# Side-chain preferences at a minibinder interface with CbpM

An arginine stood at the centre of the binding site on the chaperone modulatory protein CbpM from Azospirillaceae, offering hydrogen bonds amid largely nonpolar helical surfaces. Variants of a 91-residue minibinder were ranked against this site, each made from the best design so far and compared with it. All structures and binding outcomes described here were computed, and none was measured.

Target sequence: MGTLTLLTLEAVCARFPDVGEQDIHWWVTQGWVRPDGPLAPEHAADWRFHPVDVARVALIRDLRHDMGVADDTLPLVLSLIDQVYSLRAALHGVAGVLDRLPPEVRQTVLAITEEVDPSGP

Starting binder sequence: SSSMSSSERVAVGIVFFLEGLVAATLLDFRKAVRGDDSLLRIPPDSDEFQVAFFRQASEAVRLGKRAFERGGDDNPEEAFRWFLSELFRSV

Backbone model:
């Protein structure tokens, strides 16, 4: 049983001193970061951030700071990241279907993907 | 004075970043099909998968910045190859 520490808003702000508290309120309002607790800003002291929420805060900070994404462009970039996430979820499902196929069929699929070579007639 | 404006650098950086994430996804899919270890075999709604995905996205942002710092304006194809090589090492 791993020791996954839930962070308060105060702890998140201390960990990301280059991110303002009002920015985190805004990101929670947009649904980009989804801590446990009542999401209205007057209940922010009750918010609890899981490791996923902390990773999302880090990503948004990196997009703004390191890549220079403007605040009015963040929704577009985050939407595109969500589409990549959806692709991964879909491919997880496909991989699961392939695992349930008979070994002979799975071997045939693998052989076809390895024989994609345009040098044939 | 660079030949690229600040907004053009951001746009190219976004393209690097997204193409890198798609490429990493396809490589992980090939691993899953081959029966190798792959993040795509972990349920996508699990904490493990979600943390790994967003951390990889953050790594891709930082590597993209470093790729442009190494001369991406002058040779973006080489910068992209370096970027992908580093990103795949972290997967």

In the starting model, that arginine, target R88, formed hydrogen bonds with binder T25, Q56 and the backbone of L21. The binder's first helix ran from target V69 past L80 and L91 to L110. Its second helix and the following loop lay by target H92, and its third helix reached from target V52 to the acidic D62 and D66.

## The first helix and its adjoining segment

The first trial changed binder V to R at position 33, and predicted binding worsened greatly. The valine had rested against target L110 and made a backbone hydrogen bond to R106. The arginine lost that bond and only grazed target L110, T113 and E114, while binder F29 parted from target V94. A long, charged side chain probably suited this nonpolar patch poorly.

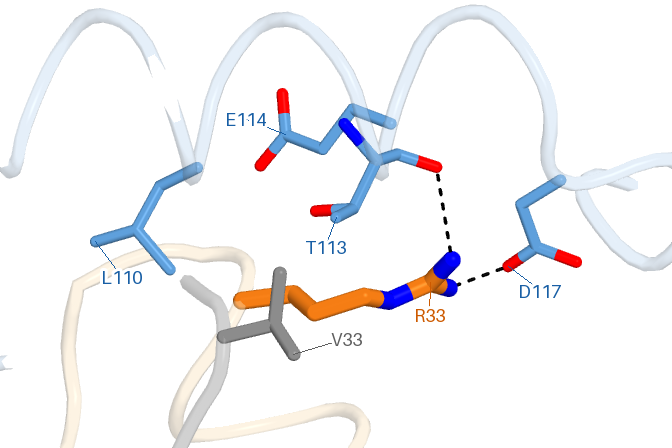
V to R at position 33 near target L110, T113 and E114, with the old binder laid onto the new pose, the old side chain gray, the new one orange and target residues blue. Only one of the repeated predictions is pictured each time, with dashes for its possible hydrogen bonds; the text goes by what most predictions agree on, which may be fewer bonds.

When L to Q at position 21 and I to M at position 42 were introduced together, the modelled complex was far weaker. The original residues had made backbone hydrogen bonds to target R88 and H92, respectively. The variant could not be placed reliably on the target, so its contacts offered no explanation, and neither substitution could be singled out.

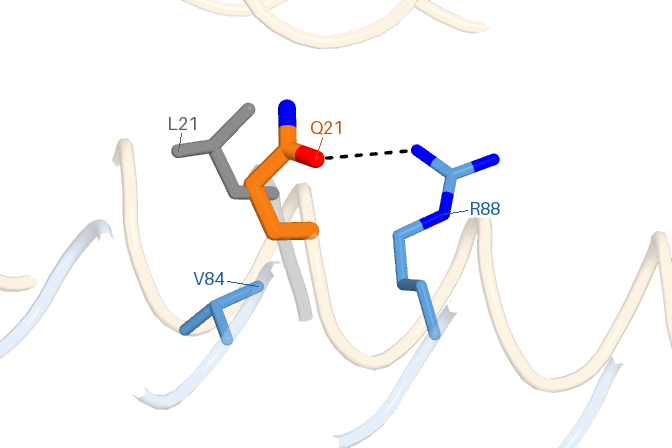
L to Q at position 21, with target V84 and R88.

For this binder, L to P at position 26 was predicted to hinder binding severely. Neither residue touched the target consistently, and the only contact change was a gain, between binder L40 and target L91. Proline lacks the amide hydrogen that helical hydrogen bonding requires, so a disturbed first helix was the likely cause. The starting design remained the best so far.

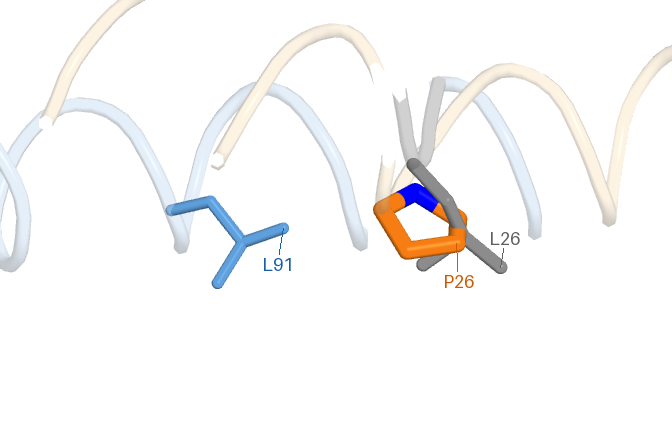
L to P at position 26, with target L91.

The variant with V to L at position 33 seemed, in the prediction, to bind more strongly than the best design so far. Leucine kept the valine's contact with target L110 and its backbone bond to R106, and also settled against L98, R106 and V109. Elsewhere, binder R30 engaged target L110 and T113, although binder R41 lost its salt bridge to target D99. The longer nonpolar side chain probably filled the patch better, and L33 was carried forward.

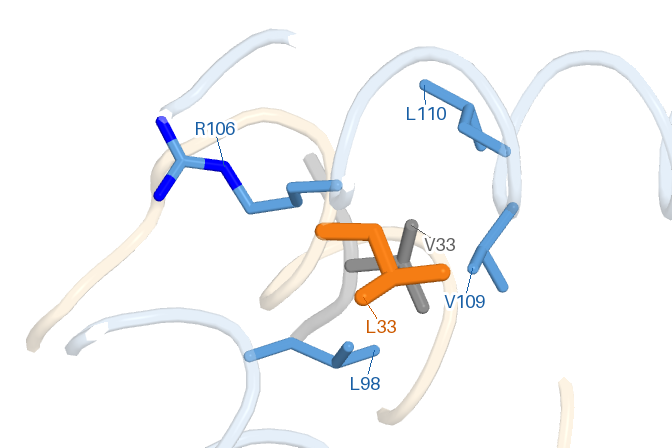
V to L at position 33, among target L98, R106, V109 and L110.

With R to P at position 30, the binder lost much of its predicted affinity. The arginine had touched target L110, hydrogen-bonded to the backbone of T113 and formed a salt bridge with D117, and proline retained none of this. The missing contacts were not necessarily the cause, however, since this substitution again put proline inside the first helix, where it could distort the backbone.

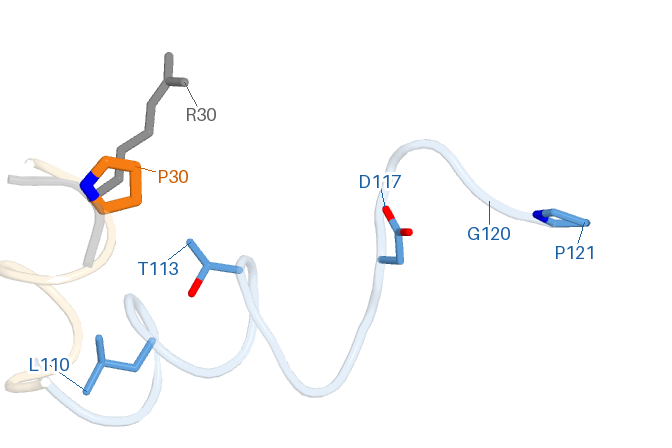
R to P at position 30, with target L110, T113 and D117.

Predicted binding held with F to S at position 29 and D to E at position 37. The phenylalanine had covered target L91, V94 and A95, whereas serine reached only L91. Binder D37 had sat near the like charge of target D99, and the glutamate made no lasting contact. Reduced repulsion may have offset the lost nonpolar contact, or both may have mattered little. The pair was not retained.

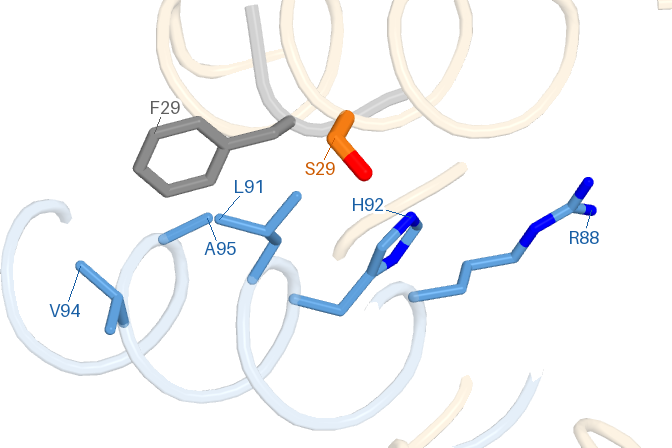
F to S at position 29, with target L91, V94 and A95.

## The third helix and the rim of the interface

When Q to F at position 50 and V to M at position 61 were introduced, the computed complex was much weaker. Position 50 still met target V52 and Y85, and position 61 still met D62, L63 and M67, so their partners did not explain the result. Among other shifts, binder F17 left target L63 and binder L21 lost its backbone bond to target R88. Added bulk at either position may have displaced the first helix.

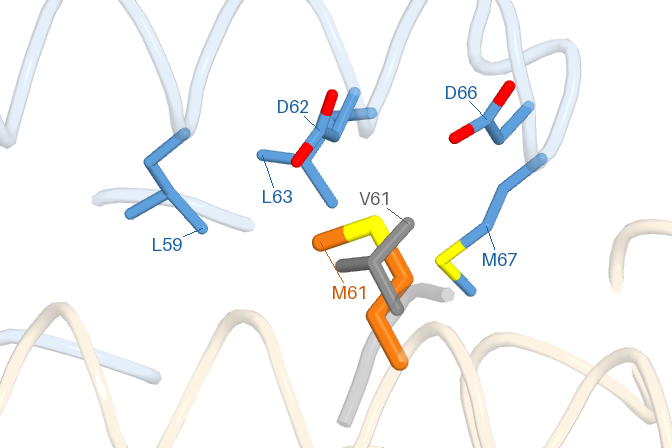
V to M at position 61, with target D62, L63 and M67.

The combination of R to K at position 34 and L to G at position 40 was predicted to be binding-neutral. Lysine stayed against target L110 but lacked the arginine's salt bridge to E114. Glycine merely brushed target H92, where leucine had lain across H92, A95, G96 and D99. These lost contacts appeared dispensable, and the best design so far was unchanged.

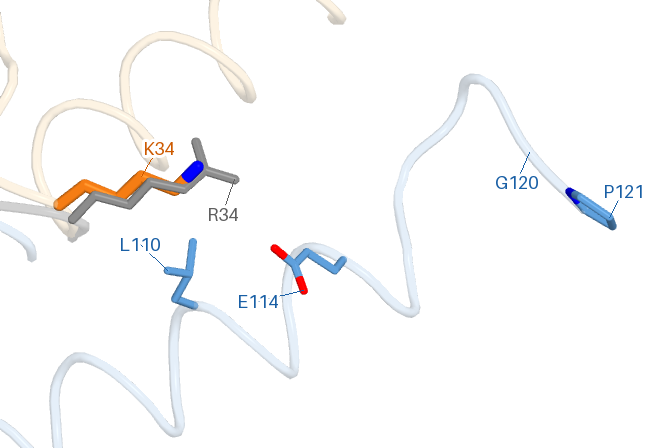
R to K at position 34, with target L110 and E114.

The variant with L to V at position 27 was expected to bind about as strongly as the best design so far. The leucine had only skimmed target P121, and valine had no stable partner, which suggested a peripheral position. Binder T25 lost its contact with target L87 at no evident cost, and the substitution was set aside.

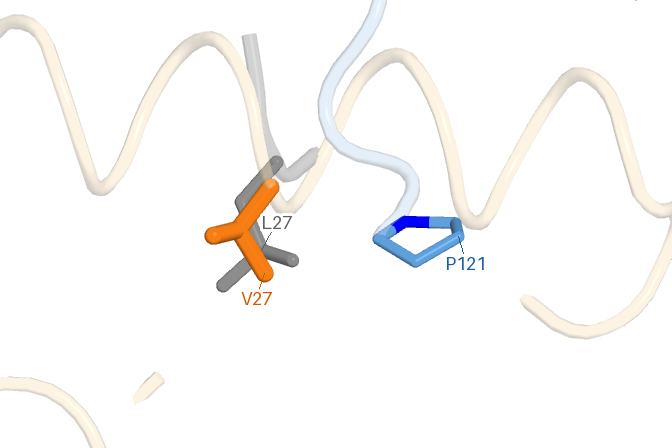
L to V at position 27, with target P121.

With F to L at both positions 54 and 88, the binder gained predicted affinity. Binder F54 had touched target V52, A55, R56 and L59, while the leucine touched only A55 and R56. Binder position 88, in the fourth helix, had no persistent target contact in either form. The contacts thus did not explain the gain, which might have come from an easier fit at 54 or a change within the binder's fold at 88. Both substitutions were carried forward.

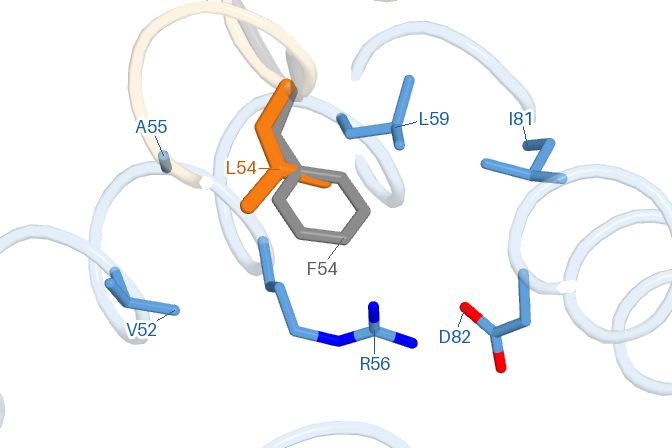
F to L at position 54, with target V52, A55, R56 and L59.

## The first helix at the centre of the site

Predicted binding worsened with L to V at position 21 and P to Q at position 43. The valine touched target V84 but lacked the leucine's backbone bond to R88, and binder F17 lost contact with target L63. Position 43 made no regular target contact before or after. Valine favors helices less than leucine does, and removing proline can loosen a loop, so either substitution could have been responsible.

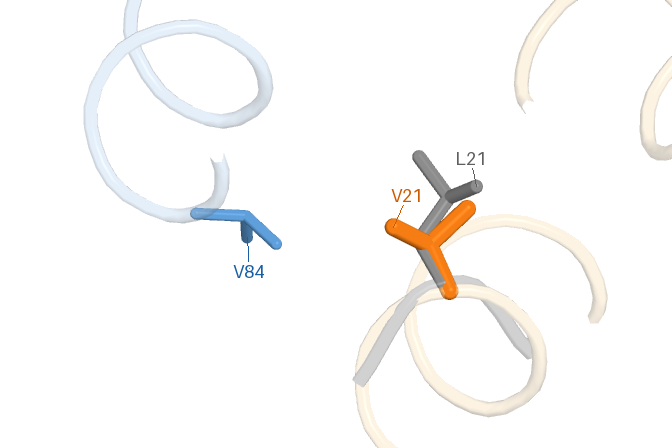
L to V at position 21, with target V84.

When F to L at position 17 and D to L at position 28 were introduced, the modelled complex was tighter. Binder L17 kept the phenylalanine's contacts with target M67 and I81 but not L63. Binder L28 lay against target R88, where the aspartate had found no regular partner, and binder L18 and V22 gained target I81 and V84, respectively. Leucine can nestle along an arginine's aliphatic stem, and a smaller residue at 17 may have let the helix settle closer. Their shares could not be separated, and both were kept.

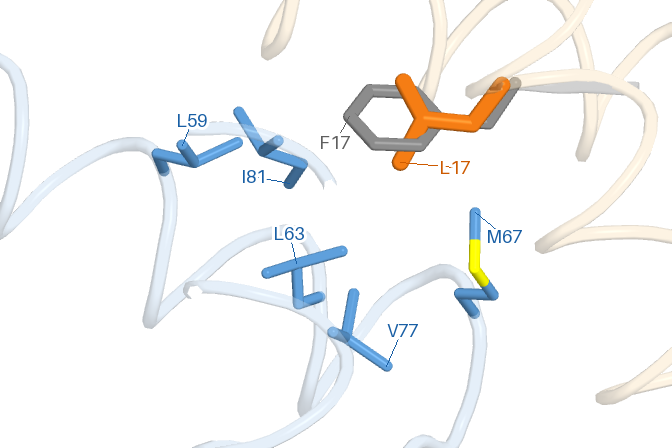
F to L at position 17, with target L63, M67 and I81.

## The ends and flanks of the first helix

For this binder, R to A at position 34 was binding-neutral in the prediction. Alanine gave up the arginine's contact with target L110 and its salt bridge to E114, and binder R30 lost its bridge to target D117. As the trial with lysine had suggested, these charge pairs probably contributed little, perhaps because water competes for them. The arginine stayed.

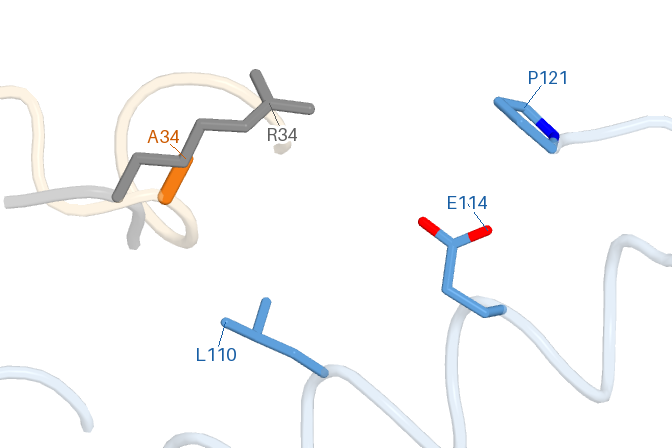
R to A at position 34, with target L110 and E114.

The variant with R to Y at position 30 and D to V at position 47 was predicted to bind about as strongly as the best design so far. Tyrosine lost the arginine's contacts with target L110, T113, E114 and D117, while position 47 shifted from target V52 to P51. The pair was not adopted, but this tolerance suggested that proline at 30 had acted mainly through the backbone.

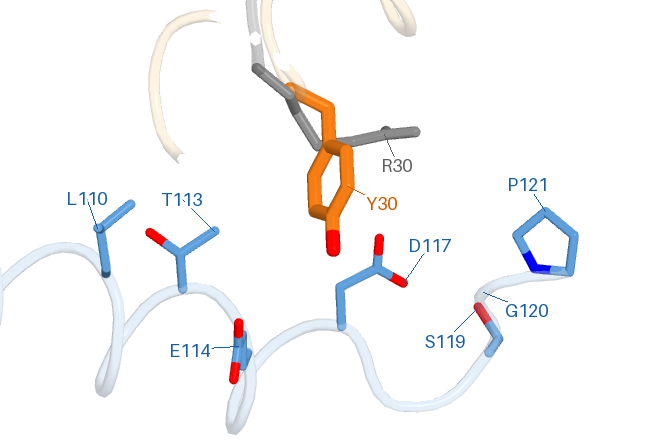
R to Y at position 30, with target L110, T113, E114 and D117.

With L to N at position 26, the binder kept its predicted affinity. Leucine had made glancing contact with target L91, and asparagine only grazed L91 and D117. The position apparently needed no nonpolar side chain, which supported helix disruption as the reason for the proline result. Leucine was retained.

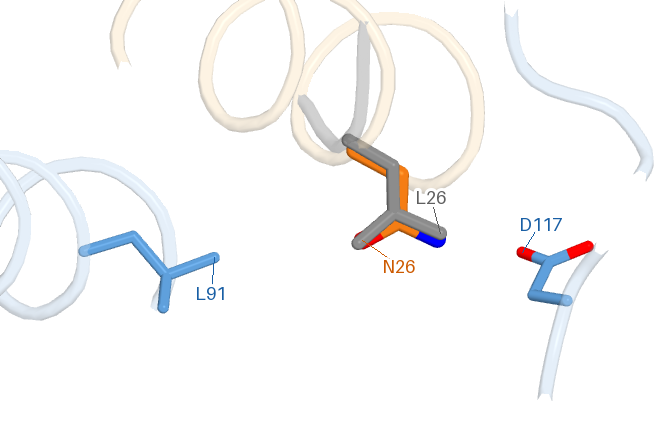
L to N at position 26, with target L91 and D117.

Computed binding held with V to R at position 12. Neither side chain engaged the target consistently, so the new charge presumably faced away from it. Binder I14 and L40 gained contacts with target V69 and H92, respectively, without clear benefit, and the substitution was not kept.

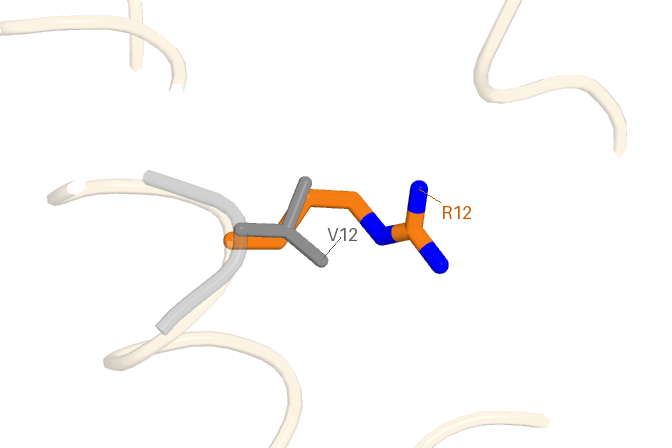
V to R at position 12, with no target residue close enough to be drawn.

## The interface as a whole

The best design overall carried leucine in place of binder F17, D28, V33, F54 and F88. It ranked far above the start in predicted binding, and its interface was modelled with confidence.

Final binder sequence: SSSMSSSERVAVGIVFLLEGLVAATLLLFRKALRGDDSLLRIPPDSDEFQVAFLRQASEAVRLGKRAFERGGDDNPEEAFRWFLSELLRSV

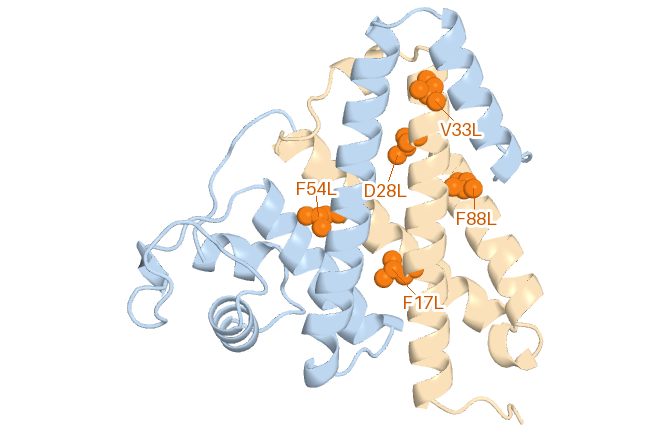
The whole final complex, with the target pale blue, the binder pale orange and the side chains that differ from the start as orange spheres.

The predictions favored a nonpolar face along the binder's first helix, with I14, L17, L18 and V22 covering target M67, V77, L80, I81 and V84. Around target R88, the favored design combined hydrogen bonds from binder T25, Q56 and the L21 backbone with nonpolar contact from L28, F49 and F53. Binder S58, R62 and K65 complemented target D62 and D66, though these positions were never varied. The clearest single preference was for leucine at binder position 33, against target L98, V109 and L110. Leucine at 17, 28, 54 and 88 was supported only by paired substitutions.

Binder positions 12, 26, 27 and 34 tolerated single replacements, and salt bridges to target E114 and D117 appeared optional. The predictions disfavored proline within the first helix, arginine at 33, the joint enlargement of 50 and 61, and both pairs that replaced L21. They favored an unbroken first helix with medium-sized aliphatic side chains on the target's nonpolar patches and the hydrogen bonds to target R88 in place.